The target is a response regulator from Runella.

Target sequence: MKNEKVNIFYIDDDADDRMLFEEALAEVDKSIALTALEDADELLYILDNPPPVPYLIFVDLNMPRKNGYQLLKEIKSNQSFRRFPVLILTTSAEEEAIENARLLGANAFITKPSNFASLKAILNKCLKLDWNIASPHGFVIGAN

Starting binder sequence: SPNLSEEEKEEFRERIERAFKKALKLFGLEEAEEKIDFQKLYEESIENYDYDKFVSDLLEAIRELLQ

A model of the two together, with the target as the first chain:
């Protein structure tokens, strides 16, 4: 029960983005475990079969078969999973995408940054926030 | 903050009505609209002009309908 390792989940079908996320997270804090997945149903299976249990779930919206909106909806509709913070990390920056994610219950919306330093800054910011507090931050999170 | 003008209250109401209908559509619950007490959600969120509170309370109500 004590000394539990922080586990971050990241779901994105893009292998380059998964690799960059892993590298950035390791530079922010090497003690954090990462579960990087390419498929939404694989994530749902792991959530239903712990351990590991996520501290935060980062979700890309643009995925084949079951996209990030559908995954978000399934997580937030499930009594066992809705407690996990879901942070959207995606290339989209349109107002409609942001509002749809908000109304489906996402805890934050992040547009993928254009450089590695900004990705590290965003991850560091997310790890410092208290996700147990209602509205502890603005919904959209940026590097700055 | 608790002393919003009538114009500010109307703008807020319009915003949350749009959010309410959109959320129901996203969850496929358009036919269940009457099962959620919109007036109560409005009254509790308008005190602080708090859109995030409205959305949070709405999502809790939706989750109860979904079980």
């Amino acid at each position: 029960m004590k000394n539990e390792k922080v586990n971050i989940f990241y779901i994105d079908d893009d292998a380059d983005d998964r690799m960059l996320f892993e590298e950035a997270l390791a530079e922010v804090d090497k003690s954090i475990a990462l579960t990087a997945l390419e498929d939404a149903d694989e994530l749902l299976y792991i959530l239903d079969n712990p351990p590991p249990v996520p501290y935060l779930i980062f979700v890309d919206l643009n995925m084949p078969r079951k996209n990030g909106y559908q995954l978000l909806k399934e997580i937030k509709s499930n009594q066992s999973f809705r407690r996990f913070p879901v942070l959207i990390l995606t290339t989209s920056a349109e107002e409609e995408a942001i509002e749809n994610a908000r109304l489906l219950g996402a805890n934050a919306f992040i547009t993928k940054p254009s450089n590695f330093a900004s990705l590290k800054a965003i991850l560091n910011k997310c790890l410092k926030l208290d996700w147990n507090i209602a509205s502890p931050h603005g919904f959209v999170i940026g590097a700055n | 903050s608790p002393n919003l003008s009538e114009e500010e209250k109307e703008e807020f109401r319009e915003r949350i009505e749009r959010a309410f209908k959109k959320a129901l559509k996203l969850f496929g619950l358009e036919e269940a609209e009457e099962k959620i007490d919109f007036q109560k959600l409005y009254e509790e969120s308008i005190e602080n002009y708090d859109y995030d509170k409205f959305v949070s309370d709405l999502l809790e109500a939706i989750r109860e309908l979904l079980q």

None of these binders has been made or assayed; all structures and binding effects are predictions.

## Mutant 1: Lys22Ile and Ile36Pro

Lys22, on the binder's first helix, hydrogen-bonds to target Asn100 and rests against Leu103, while binder Ile36 lies in a loop with no persistent target contact. In terms of predicted binding, Lys22Ile with Ile36Pro is an improvement over the starting design, and this mutant becomes the running best.

Ile22 gives up the hydrogen bond but stays against Leu103. Elsewhere, binder Arg63 gains a hydrogen bond to the backbone of target Lys76, and binder Ala23 eases away from Leu103. A nonpolar neighbor probably suits that leucine, although the effects of the two substitutions cannot be separated.

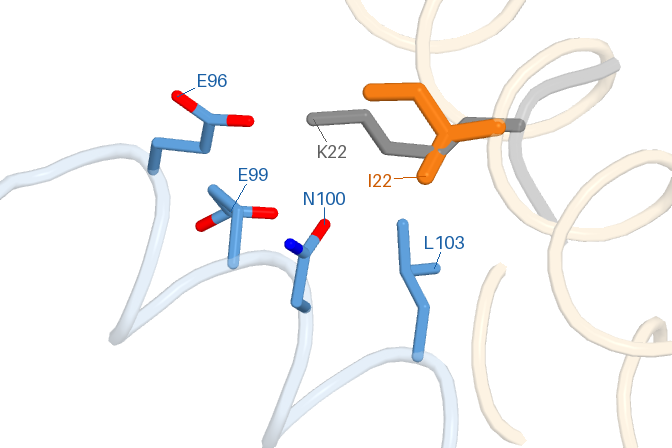
Lys22Ile is shown with the old side chain in gray, the new one in orange, and target Glu96, Glu99, Asn100 and Leu103 in blue. Only one of the repeated predictions is pictured each time, with dashes for its possible hydrogen bonds; the text goes by what most predictions agree on, which may be fewer bonds.

## Mutant 2: Tyr51His and Arg63Glu

Both positions are on the binder's third helix. Tyr51 hydrogen-bonds to target Glu99 and leans on Arg102; Arg63 reaches the target's Lys76 backbone and lies against Arg82 despite their like charges. Per the model, binding after Tyr51His and Arg63Glu moves sharply downward relative to the running best.

The binder can no longer be placed reliably. Glutamate near Arg82 looks attractive on paper, but the pair brings no net benefit, and either substitution could be responsible.

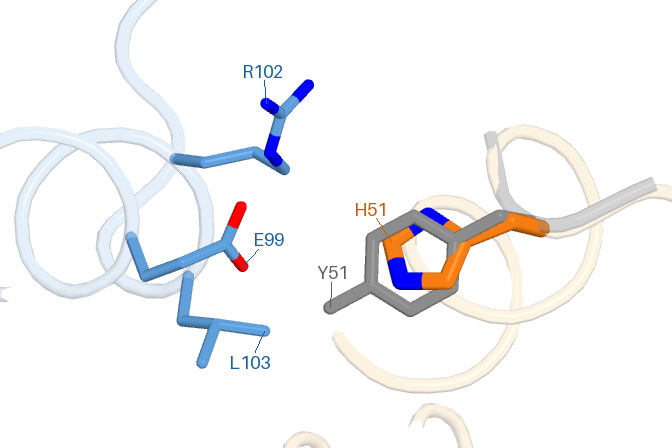
Tyr51His is overlaid on the earlier design's pose, beside target Glu99, Arg102 and Leu103.

## Mutant 3: Asp52Thr

Binder Asp52, on the third helix, forms a salt bridge with target Arg102. Judged against the running best, Asp52Thr confers greatly diminished predicted binding.

No dependable complex emerges. The lost charge need not be the cause: threonine branches at its beta carbon, and may simply sit badly in this part of the helix.

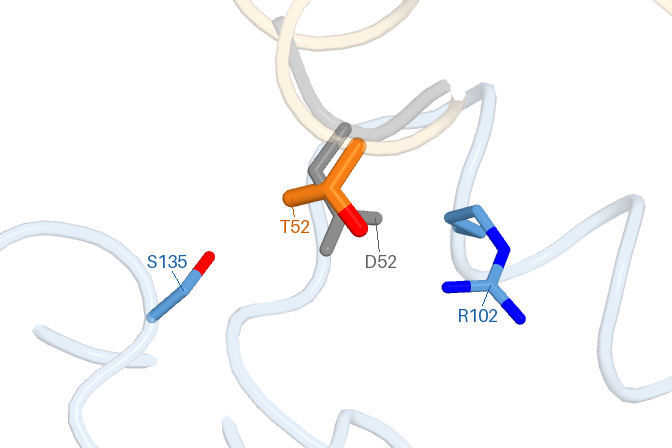
Asp52Thr is shown with target Arg102 and Ser135.

## Mutant 4: Arg63Lys

This substitution keeps the positive charge of binder Arg63, which touches target Arg82 and the Lys76 backbone. In terms of predicted binding, Arg63Lys is a large step backward from the running best.

The binding geometry becomes uncertain. Charge alone is apparently insufficient here, and lysine may lack the reach or flat surface that arginine's guanidinium group offers.

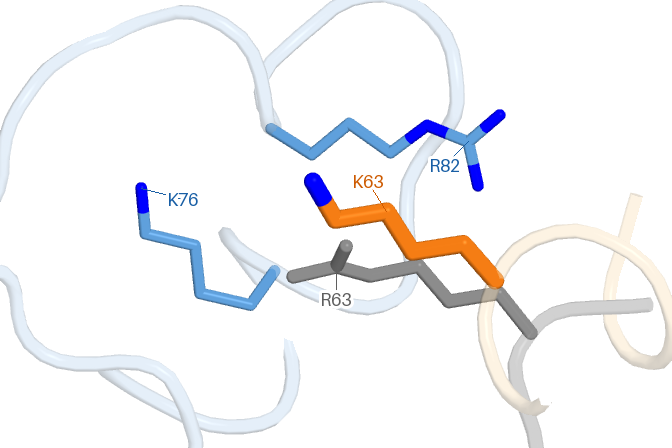
Arg63Lys is shown with target Lys76 and Arg82.

## Mutant 5: Tyr51Lys

Lysine replaces the binder tyrosine that contacts target Glu99 and Arg102. Per the model, binding after Tyr51Lys drops far below that of the running best.

There is no trustworthy arrangement to inspect. Lysine could in principle pair with Glu99, but it removes the ring and brings positive charge toward Arg102, both plausible costs.

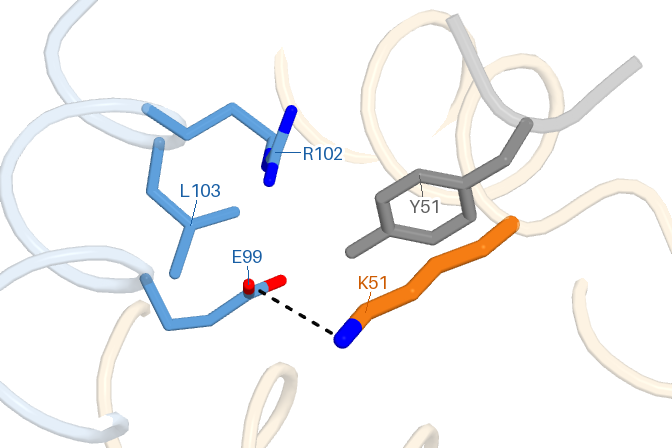
Tyr51Lys appears beside target Glu99, Arg102 and Leu103.

## Mutant 6: Ala23Leu

Ala23, on the binder's first helix, only grazes target Leu103. Judged against the running best, Ala23Leu confers much weaker predicted binding.

The model does not settle on a placement. A light contact need not mean spare room, and leucine may crowd either the interface or the binder's own helices.

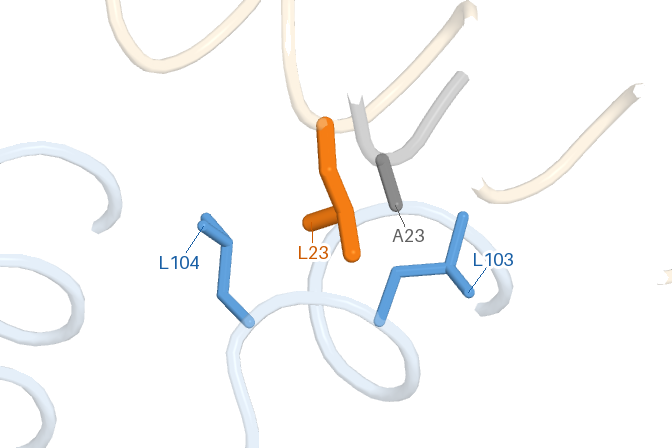
Ala23Leu is shown with target Leu103 and Leu104.

## Mutant 7: Ala19Ile and Phe27Asp

On the binder's first helix, Ala19 touches target Leu103, and Phe27 lies against target Lys73 and Leu104. In terms of computed binding, Ala19Ile with Phe27Asp is a major step backward from the running best.

The complex is too uncertain to yield contacts. Burying a carboxylate against Leu104 would probably be costly, but the added bulk at position 19 could also contribute.

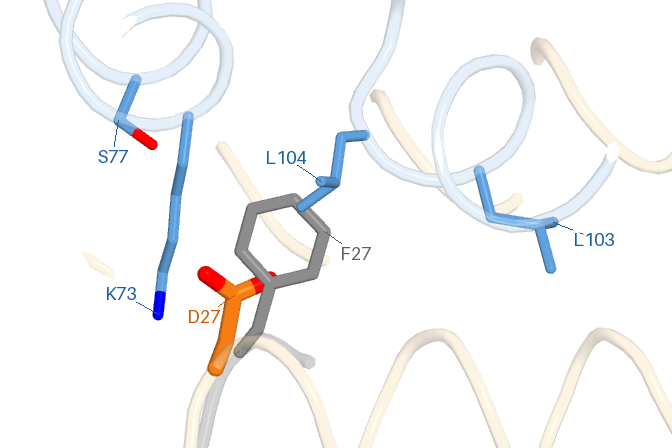
Phe27Asp is overlaid on the earlier design's pose, with target Lys73, Ser77, Leu103 and Leu104.

## Mutant 8: Ala19Arg and Asp52Ser

Binder Ala19 sits against target Leu103, and binder Asp52 pairs with target Arg102. Per the model, binding after Ala19Arg and Asp52Ser moves steeply downward from the running best.

No convincing binding mode appears. Arginine may be too large beside Leu103, or be repelled by Arg102, though its effect is entangled with the serine's.

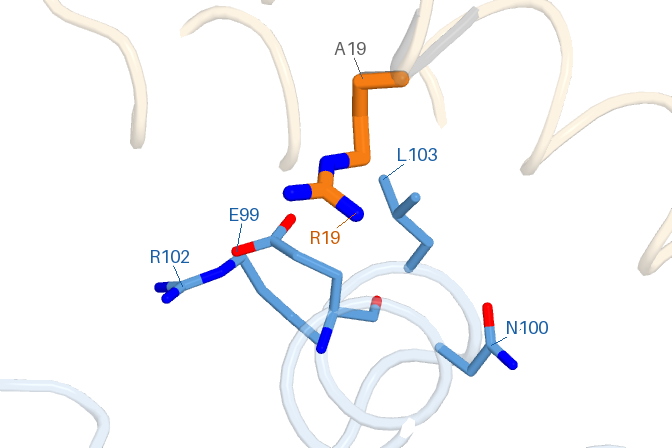
Ala19Arg is superimposed on the earlier design's pose, near target Glu99, Asn100, Arg102 and Leu103.

## Mutant 9: Tyr51Phe and Arg63Asn

This pair removes the binder hydroxyl that bonds to target Glu99 and shortens the side chain that reaches target Lys76 and Arg82. Judged against the running best, Tyr51Phe with Arg63Asn confers diminished predicted binding.

The binder's position is again poorly defined. Keeping a ring at 51 does not preserve the complex in this combination, but with position 63 also changed, the hydroxyl's own worth remains open.

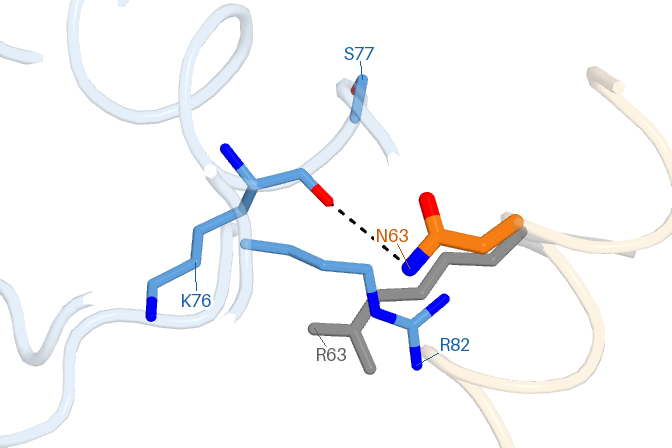
Arg63Asn is shown with target Lys76, Ser77 and Arg82.

## Mutant 10: Phe27Trp

Binder Phe27 rests its ring on target Lys73 and Leu104. In terms of predicted binding, Phe27Trp is a large improvement over the running best, and it is carried forward.

Trp27 keeps those contacts, extends to target Lys76 and Ser77, and hydrogen-bonds to the Leu103 backbone. Binder Leu26 now touches target Asn100, while binder Arg63 loses its bond to the Lys76 backbone. The indole probably helps by covering more surface and supplying an NH donor that phenylalanine lacks.

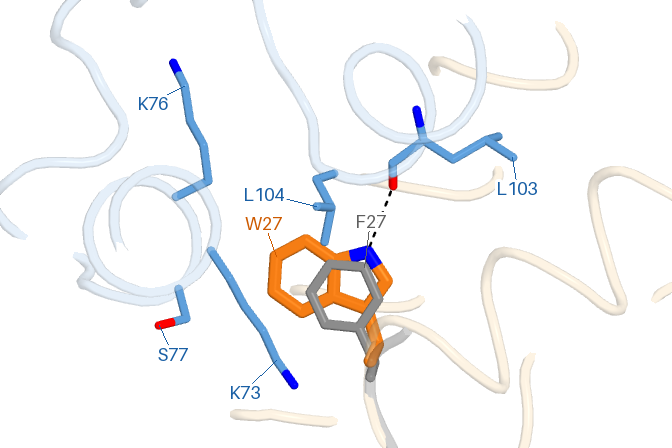
Phe27Trp is shown among target Lys73, Lys76, Ser77, Leu103 and Leu104.

## Mutant 11: Trp27Ile

Binder Trp27 spans target Lys73, Lys76, Ser77 and Leu104 and bonds to the Leu103 backbone. Per the model, binding after Trp27Ile moves far downward relative to the running best.

Ile27 merely brushes Lys73 and Leu104, and the hydrogen bond is gone. Hydrophobicity seems of little use here when the side chain is too short to cover the patch.

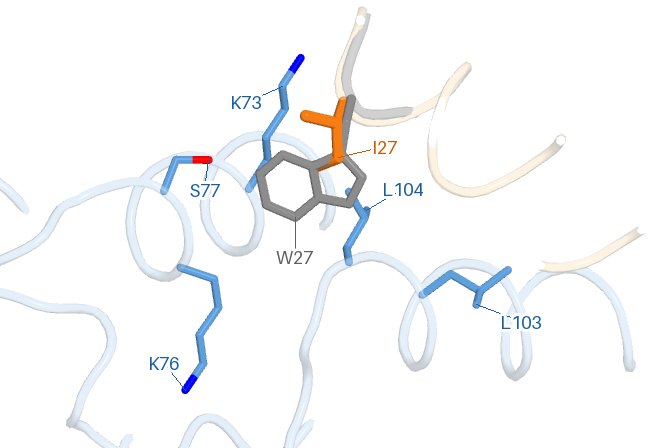
Trp27Ile is shown with target Lys73, Lys76, Ser77, Leu103 and Leu104.

## Mutant 12: Arg63Tyr

In the running best, binder Arg63 still lies against the like-charged target Arg82, now without its hydrogen bond to the target backbone. Judged against that design, Arg63Tyr confers improved predicted binding, and the tyrosine is kept.

Tyr63 nestles against target Lys76 and Arg82. More of the third helix engages too, with binder Leu59 meeting target Gly105 and binder Leu66 meeting target Ser77. A neutral ring likely retains a long, flat packing surface while relieving the repulsion.

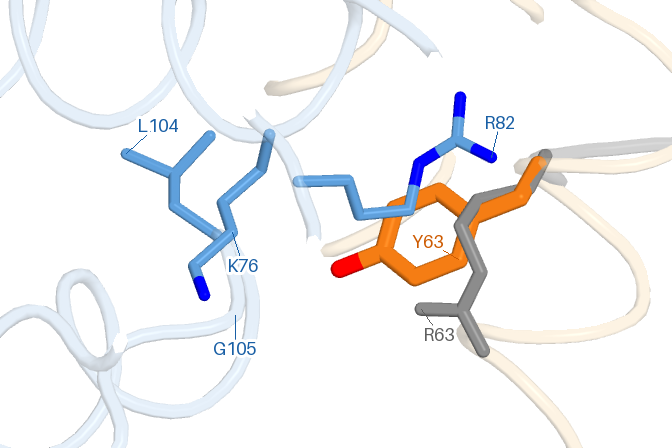
Arg63Tyr appears with target Lys76, Arg82, Leu104 and Gly105.

## Mutant 13: Leu26Phe and Tyr51Glu

Leu26, on the binder's first helix, touches target Asn100 and Leu104, and its backbone hydrogen-bonds to Lys73. Binder Tyr51 bonds to target Glu99 and lies against both it and Arg102. In terms of modelled binding, Leu26Phe with Tyr51Glu is a long step backward from the running best.

Phe26 keeps the leucine's contacts and adds target Leu103, whereas Glu51 loses the tyrosine's and puts negative charge near Glu99. Binder Leu66 leaves target Ser77, and binder Arg15 is no longer close to target Arg102. The glutamate is the likelier culprit, though this mutant does not isolate it.

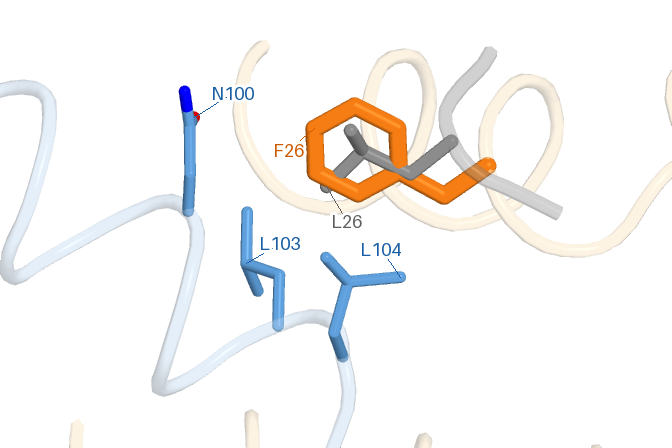
Leu26Phe is shown with target Asn100, Leu103 and Leu104.

## Mutant 14: Trp27Phe

With Tyr63 in place, the original phenylalanine replaces the binder indole that stretches from target Leu103 and Leu104 to Lys73, Lys76 and Ser77. Per the model, binding after Trp27Phe moves downward relative to the running best.

Phe27 touches only Leu104, and binder Tyr51 comes away from target Arg102. The reversal supports the idea that the indole's breadth and hydrogen bond matter in this background too.

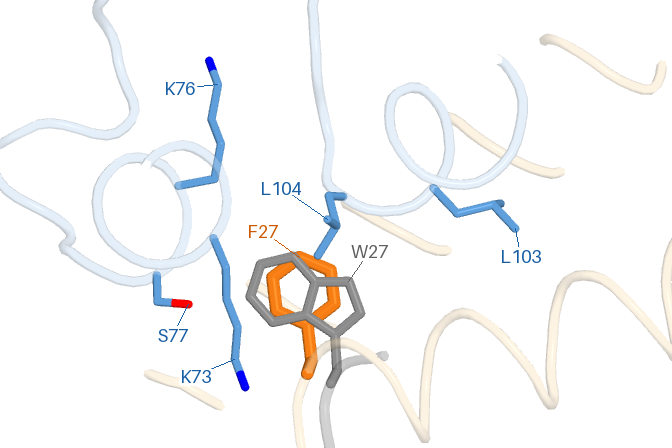
Trp27Phe appears among target Lys73, Lys76, Ser77, Leu103 and Leu104.

## Mutant 15: Asp52Asn

An amide replaces the binder carboxylate that pairs with target Arg102. Judged against the running best, Asp52Asn confers essentially no change in predicted binding, and Asp52 stays.

Asn52 makes only glancing contact with target Arg102 and Ser135, so the salt bridge appears dispensable here. Asparagine preserves aspartate's shape, which may explain the contrast with threonine, although the interface has also gained Trp27 and Tyr63 since that mutant and may be more forgiving.

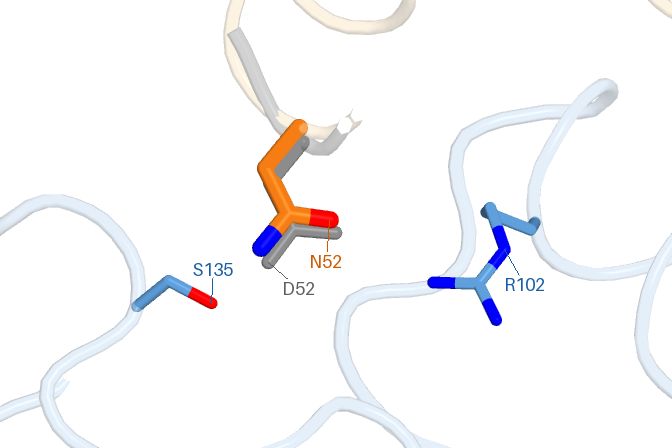
Asp52Asn is shown beside target Arg102 and Ser135.

## Mutant 16: Trp27Leu

Leucine replaces binder Trp27, which contacts target Lys73, Lys76, Ser77, Leu104 and the Leu103 backbone. In terms of predicted binding, Trp27Leu is a large step backward from the running best.

Leu27 holds on to Lys73 and Leu104 only. Binder Leu59 and Leu66 also lose target Gly105 and Ser77, respectively, suggesting that a large ring at 27 helps seat the third helix.

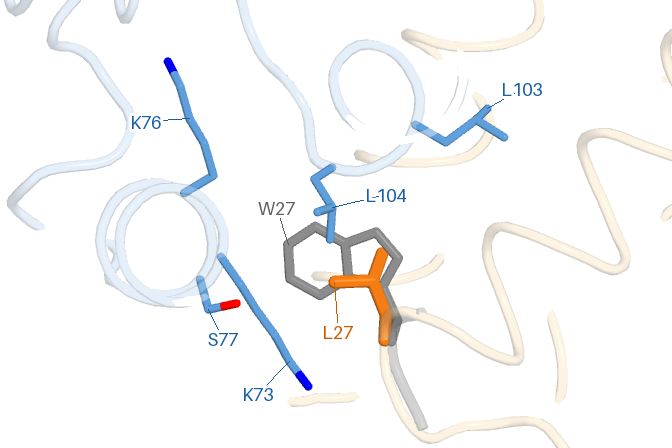
Trp27Leu is shown with target Lys73, Lys76, Ser77, Leu103 and Leu104.

## Mutant 17: Glu64Lys

Glu64, on the binder's third helix, has no lasting contact with the target. Per the model, binding after Glu64Lys moves neither appreciably up nor down from the running best, and Glu64 is retained.

Lys64 also stays clear of the target, which is probably why reversing the charge matters so little.

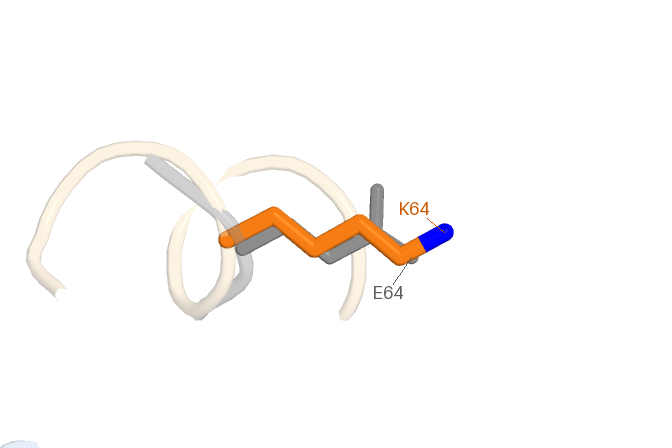
Glu64Lys is shown with no target residue near enough to draw.

## The final design and what the target favors

The overall best is mutant 12, which carries Lys22Ile, Phe27Trp, Ile36Pro and Arg63Tyr. It is predicted to bind far better than the starting design, with a confidently modelled interface.

Final binder sequence: SPNLSEEEKEEFRERIERAFKIALKLWGLEEAEEKPDFQKLYEESIENYDYDKFVSDLLEAIYELLQ

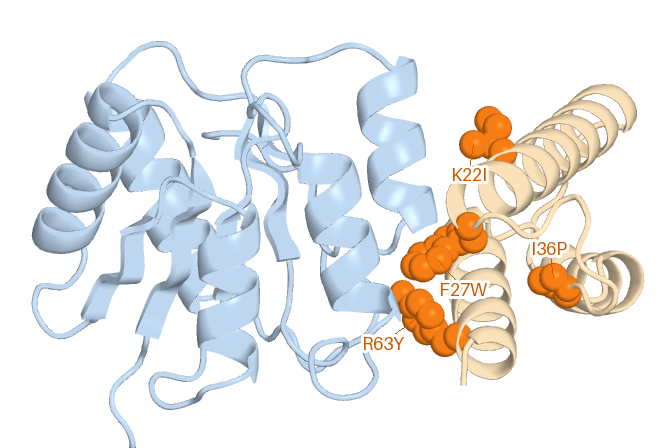
The final complex shows the target in pale blue and the binder in pale orange, with side chains that differ from the start as orange spheres.

The predictions favor a binder whose first and third helices cover target Leu103 and Leu104 with nonpolar side chains and meet the surrounding charged residues with aromatic rings. The clearest preference is tryptophan at binder position 27, reaching target Lys73, Lys76 and Ser77 while bonding to the Leu103 backbone. Tyrosine is favored at 63, against target Lys76 and Arg82, and at 51, against target Glu99 and Arg102. Binder Ala19, Ile22, Leu26 and Val55 surround the target leucines, with Leu59 and Leu66 extending the binder's contact. Position 52 accepts aspartate or asparagine in the final background.

The predictions argue against smaller side chains at binder position 27, especially aliphatic ones, and against leucine at 23, lysine at 51 or 63, and threonine at 52. Bulk at 19 and acidic residues at 27, 51 or 63 also look unfavorable, though that evidence comes only from paired substitutions.